Researcher: What surface does the binder cover on this bacterial adenine phosphoribosyltransferase? Here are the starting sequences.

Target: MNLKDYIREVPDYPKKDVSFKDITPLISNINAFKFCLDRMSYLINSIEKKVEYFASIDARGFIFGSALSDRLNIPNILIRKKGKLPPPVLSQNYNLEYGTSEIQVSKLTIPKEKNILIIDDLIASGGSAEASSILMESAGNNVLGICVGIKLSYLNPEKVFKKEIYSVCNY

Binder: SEFKERMVAHLARVQELEEQVQNGEITIAEFERLFEETLQRVFDDIDANGGELTQGVIILLYELMDIREDVLAQ

Computed backbone of the complex, before any changes:
């Protein structure tokens, strides 16, 4: 199975000369989704330190993080956009070239002194991954990296996110 | 620069629209219309700035589409 066949490359979207990577067909095909989760599980199991918690990024990261959590028997923490979690929360801003965004985690669910792997569907700039790492570490945890279905390597996420990036498909 | 200030304002506008949907101040249909207007202004400003799709512009476009998908997936 070639998983890139299930990632829709939408030409000239949203603007002429942009090739948008759409993971939706992969999620909607049970065999492709299972195969992607198999590849992610393989990458996760290859990490030397034991992954004790996942931290999934809003919104599509929840799809992968929840499926992997059940499959690997690893608890999952939700990292959400500003205003979507009831207080008390920990918050972290991150900068984009053209603005800022804010993510939050519940103080009630975040563990201490645990090995945490961040989970998302796609990594682009690395900004949300870095902010998520800062949030987890501020509570006294050790972030092992991020595992994603898609890495947009041409956007150089390693410039922003310095920990390990485990990816199934690279663009 | 004036281009950077405009792009910052466009992202802030879309983030505000997302909050307005979440708070019930506008409908998803109203969001889509206003989002499309803002997106067109983003395109117009990119073209007025020489049309170059820098990494920063591409990242902004992914961020805008991510917001749209989050609103539509509600």

Modeller: It covers several loops and the strands beside them. Binder helix 1 lies along target Y98 to S101, and helix 2 meets target P14 and K15. Helix 3 reaches a hydrophobic patch around target F20, L152 and L155, as well as the basic R60 and K81. All structures and outcomes here are computed, so any statement about binding is a prediction rather than a measurement.

Researcher: With the starting binder as parent, what does L53→A/E69→K do?

Modeller: Predicted affinity is essentially unchanged, and the parent stays. In the binder's loop, alanine keeps target D17 but no longer reaches K15 or V18. Binder K69 gains target F20 and a salt bridge to D22, but sits near the like-charged R60. Gains and losses may cancel.

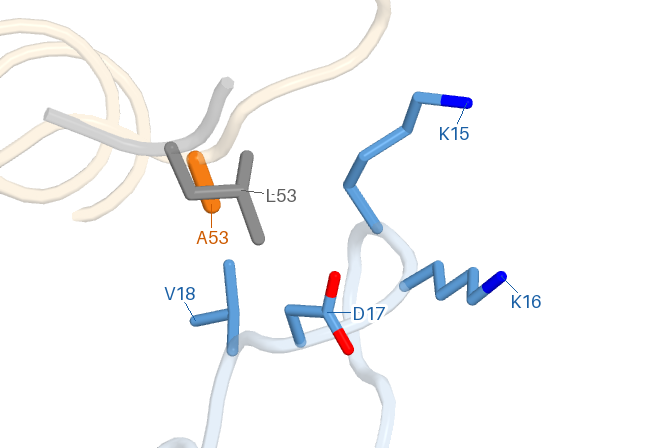
L53→A beside target K15, K16, D17 and V18, with the old side chain gray, the new one orange and target residues blue. The close-ups each come from a single predicted structure, whose polar contacts are dashed; the text follows the consensus of the predictions, so the two can differ.

Researcher: And K4→L/V8→I/Y62→M?

Modeller: This variant ranks lower. Both helix 1 replacements still lie against target Y98. On helix 3, methionine touches target L152 and L155 but gives up tyrosine's contact with F20 and its hydrogen bond to the K21 backbone, plausibly the main cost.

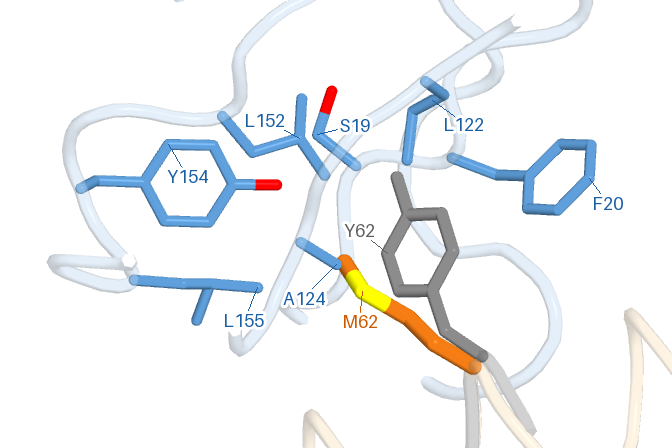
Y62→M with target F20, L122, A124, L152 and L155.

Researcher: What about V57→I/L61→F?

Modeller: The modelled interaction gets stronger, and this becomes the parent. Binder I57 meets target Y98 as valine does. Leucine at 61 touches only target P14, whereas phenylalanine also spans K15 and V18, and binder I58 now reaches V18 too. The ring probably covers this loop more fully, though neither mutation is tested alone.

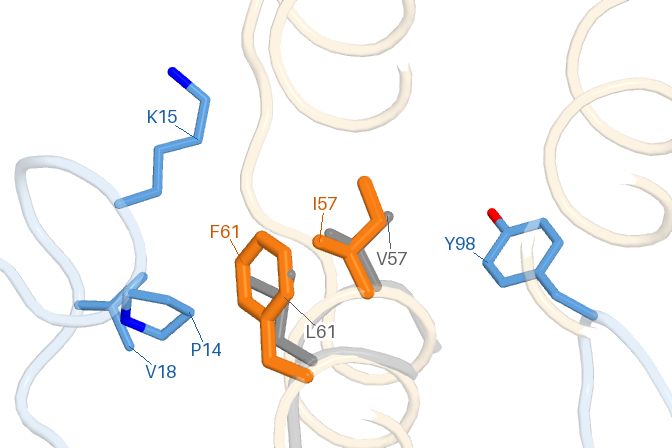
L61→F and V57→I with target P14, K15, V18 and Y98.

Researcher: How does L53→Y/I59→K fare?

Modeller: Predicted affinity decreases sharply. Tyrosine trades target D17 for P14 and K15, while binder F61 loses K15 and V18, suggesting that the rings compete for space. Binder K59 keeps target S125 and L155 and adds a hydrogen bond to the L155 backbone, but puts a charge beside a hydrophobic side chain.

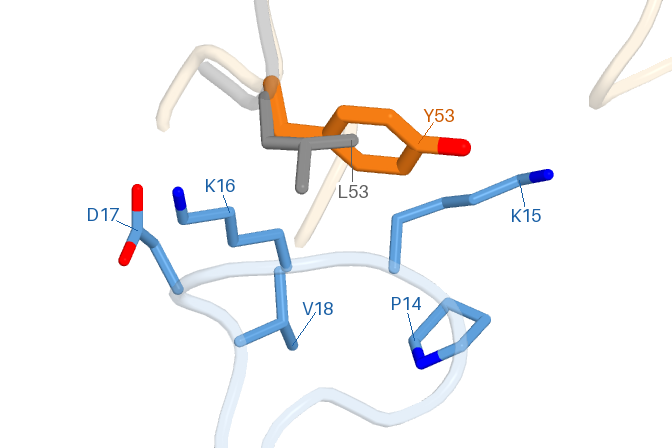
L53→Y against the target loop from P14 to V18.

Researcher: What happens with G56→S/Y62→D/D66→E?

Modeller: The modelled interface deteriorates badly. Binder S56 settles against target E97 and Y98, but D62 only grazes A124, abandoning tyrosine's contacts with target F20, K21, L122 and L152. A short carboxylate is a poor match for that largely nonpolar pocket. Binder E66 touches target K81 but loses aspartate's salt bridges to it and R60.

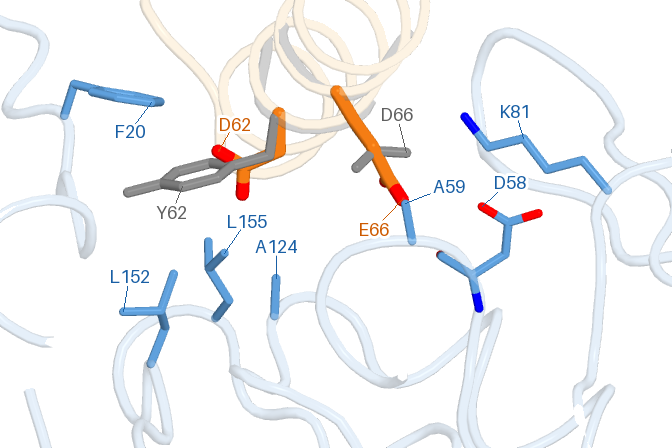
Y62→D and D66→E with target F20, K81, A124 and L152.

Researcher: And F43→Y/I59→L/D70→Y?

Modeller: It ranks far below the parent. Binder Y43 adds a hydrogen bond to the target P14 backbone, and L59 adds target A124. Binder Y70 lies against target D58, A59, K81 and K84, forfeiting the K81 salt bridge. Meanwhile helix 1 loses contacts with target Y98, G99 and S101, so the added bulk may shift the binder.

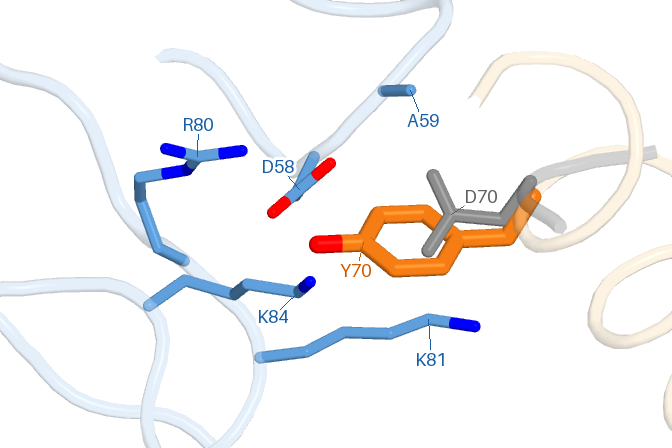
D70→Y among target D58, A59, R80, K81 and K84.

Researcher: What does Q15→G/I58→L/D66→M give?

Modeller: It is expected to reduce affinity. Glycine cannot make glutamine's hydrogen bonds to target S101 and the T100 backbone, and may loosen helix 1. Binder L58 keeps target V18 and L155, while M66 rests on target R60 with no charge to pair with it or K81. The polar losses are the likely cause.

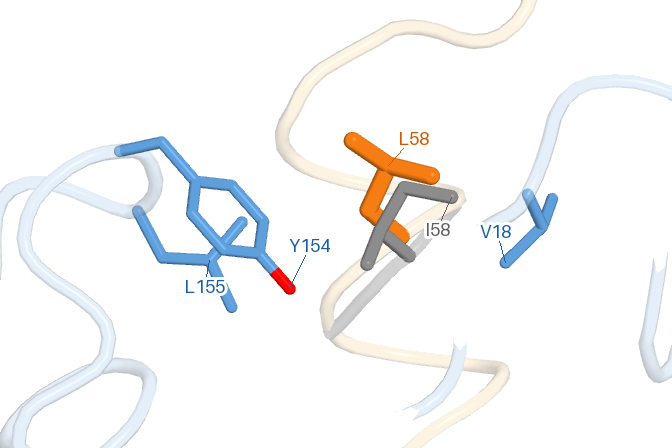
I58→L with target V18, Y154 and L155.

Researcher: How about F43→W/I46→Y on helix 2?

Modeller: The modelled interaction gets weaker. The larger rings find no new partners: binder W43 still meets target P14 and K15, and Y46 meets K15. Binder I58 loses target V18, which may indicate crowding around the loop.

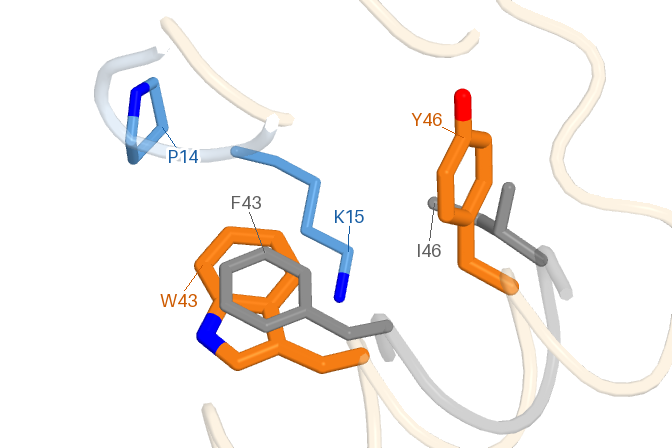
F43→W and I46→Y beside target P14 and K15.

Researcher: And L11→F/I59→N/F61→L?

Modeller: Predicted affinity decreases. Binder F11 adds target L96 to its G99 contact, but the polar N59 loses target L155, and L61 retreats to target P14 alone. Binder L53 also leaves target D17 and V18. Reduced hydrophobic cover seems to outweigh the gain.

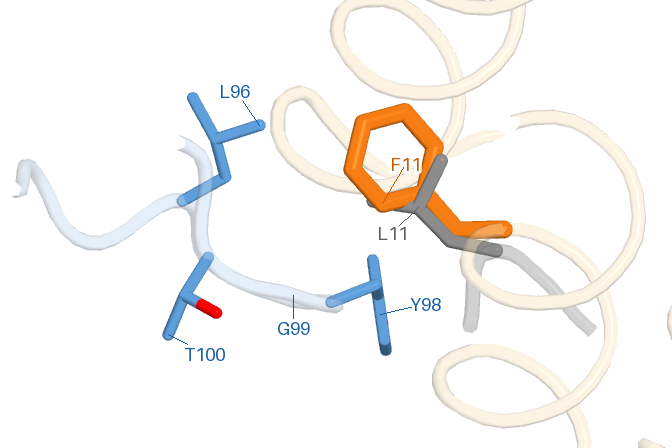
L11→F with target L96, Y98, G99 and T100.

Researcher: What about E19→D/D47→H?

Modeller: The variant ranks lower. Binder position 19 makes no lasting target contact with either residue. At 47, mostly neutral histidine loses aspartate's salt bridge to target K15 and makes nothing in its place, which is the likeliest explanation.

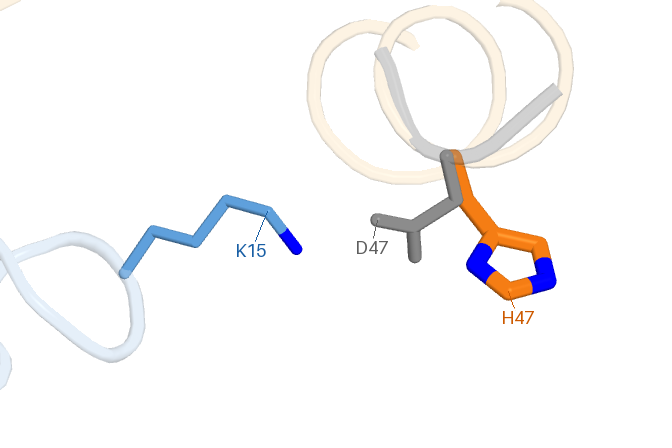
D47→H near target K15.

Researcher: What does E18→D/F43→A do?

Modeller: The modelled interface improves, making this the new parent. The shorter acid at binder 18 switches its salt bridge from target K81 to K84. Binder A43 keeps target K15, and binder L39 takes over P14. Binder Q22 gains target K84 and E63 hydrogen-bonds to target Y94, although salt bridges from binder D66 to target R60 and binder D70 to target K81 disappear. Removing the ring may let the binder settle differently, but the mutations share the credit.

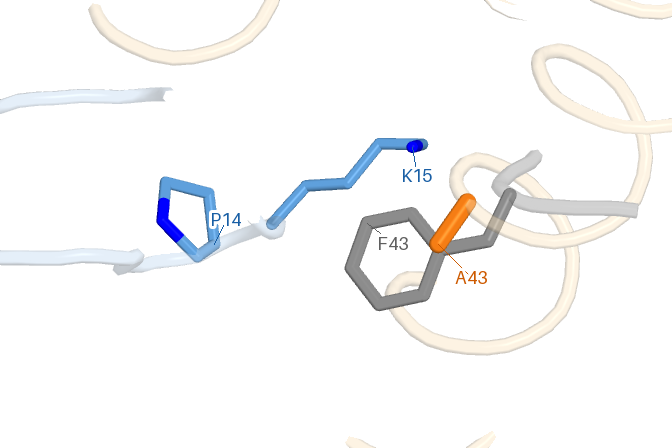
F43→A beside target P14 and K15.

Researcher: And F61→W/E63→R/E69→L?

Modeller: This combination is expected to reduce affinity. Binder W61 covers the same target residues as phenylalanine. Binder R63 keeps target L96 and S101 and bonds to the G99 backbone, but loses Y94. Salt bridges from binder 69 to target R60 and binder D70 to target R80 go, although binder D66 regains R60. Removing acids probably suits this basic region poorly.

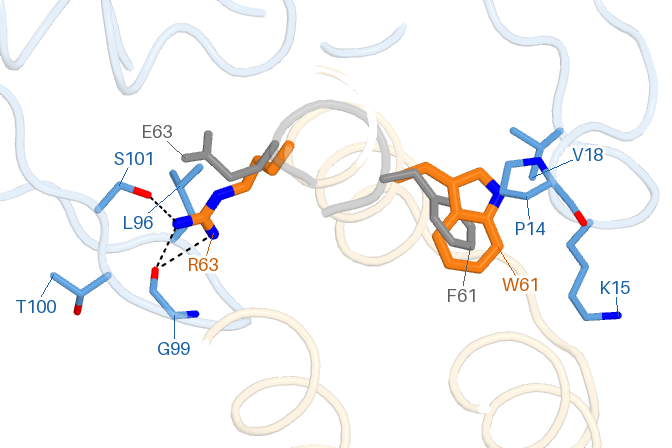
E63→R and F61→W with target P14, K15, V18, L96, G99 and S101.

Researcher: How does L60→T/F61→L compare?

Modeller: It ranks below the parent. Binder T60 still touches target Y98, with less nonpolar surface to offer. Leucine at 61 again loses target K15 and V18, and binder I58 loses V18 as well, supporting the inference that phenylalanine fits better.

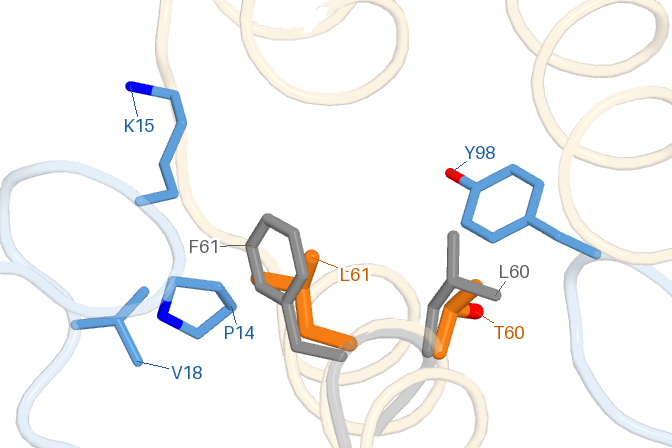
F61→L and L60→T with target P14, K15, V18 and Y98.

Researcher: What happens with D18→Y/E63→W?

Modeller: The modelled interaction weakens. Binder Y18 merely brushes target K84, so that salt bridge is gone. Tryptophan lies across target L96 and G99 to S101 without glutamate's hydrogen bonds to Y94 and S101. It may also displace helix 1, which loses contacts with target Y98, G99 and T100.

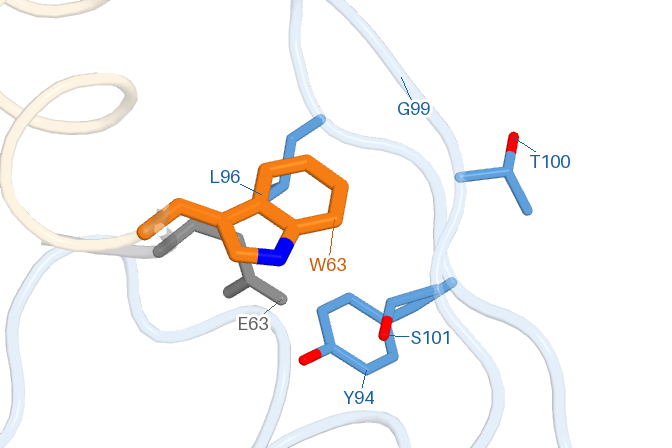
E63→W with target Y94, L96, G99, T100 and S101.

Researcher: And A43→S/L53→I/D66→S?

Modeller: Predicted affinity increases, and these mutations are carried forward. Binder S43 hydrogen-bonds to target K15, where alanine only touches it. Binder I53 exchanges target D17 for K15 and keeps V18, while S66 replaces a salt bridge to target K81 with a hydrogen bond. Binder I57 and I58 lose target Y98 and V18, respectively. Small hydroxyl side chains may suit these lysines, but no mutation is isolated.

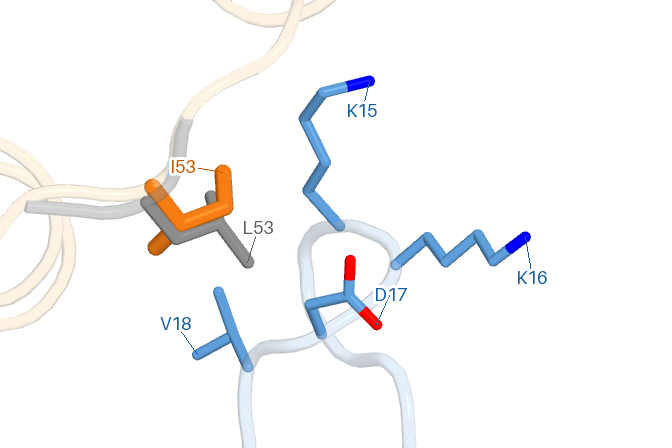
L53→I beside target K15, K16, D17 and V18.

Researcher: What about D18→E/I46→L?

Modeller: The modelled interface deteriorates. Binder E18 keeps the salt bridge to target K84, and L46 stays against target K15, so their own contacts don't explain it. Elsewhere the changes are mixed, including the loss of binder I53's contact with target K15 and binder Y62's with target A124.

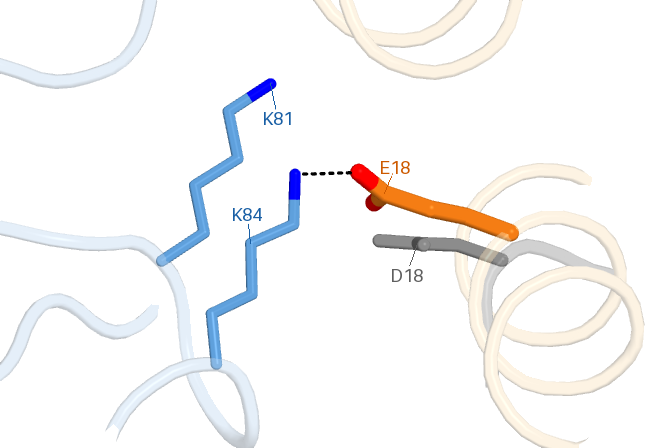
D18→E near target K81 and K84.

Researcher: Which design is best overall?

Modeller: The one carrying E18→D/F43→S/L53→I/V57→I/L61→F/D66→S. It ranks far higher than the start, and its interface is predicted with confidence.

Final binder: SEFKERMVAHLARVQELDEQVQNGEITIAEFERLFEETLQRVSDDIDANGGEITQGIIILFYELMSIREDVLAQ

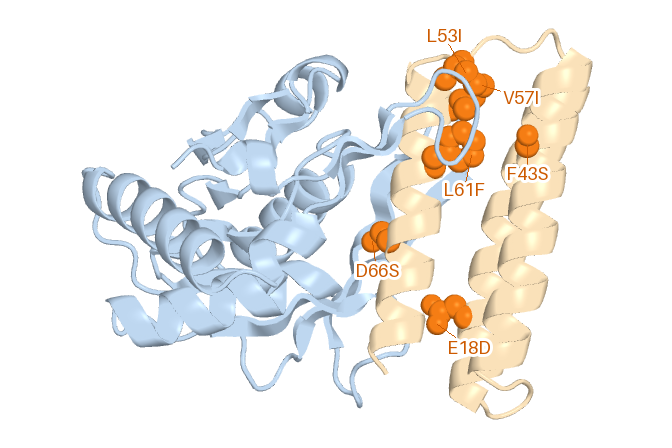
The whole final complex, with the target pale blue, the binder pale orange and side chains that differ from the start as orange spheres.

Researcher: So what does this target want from a binder?

Modeller: The predictions favor a hydrophobic centre on helix 3, with binder F61 over target P14, K15 and V18, binder Y62 against target F20, L122 and L152, and binder I58 and I59 on target L155. Binder M7, V8 and L60 give target Y98 nonpolar cover.

Around that centre, they favor hydrogen bonds from binder Q15 and E63 to target S101 and its surroundings, and serines at binder 43 and 66 for target K15 and K81. Acids at binder 47, 18, 69 and 70 pair with target K15, K84, R60 and R80, respectively.

They disfavor replacing binder Y62 or F61, putting polar residues at 59, removing the acid at 47, and adding bulk at 43, 46, 53, 63 or 70. Since every variant combines mutations, each single-position preference remains an inference.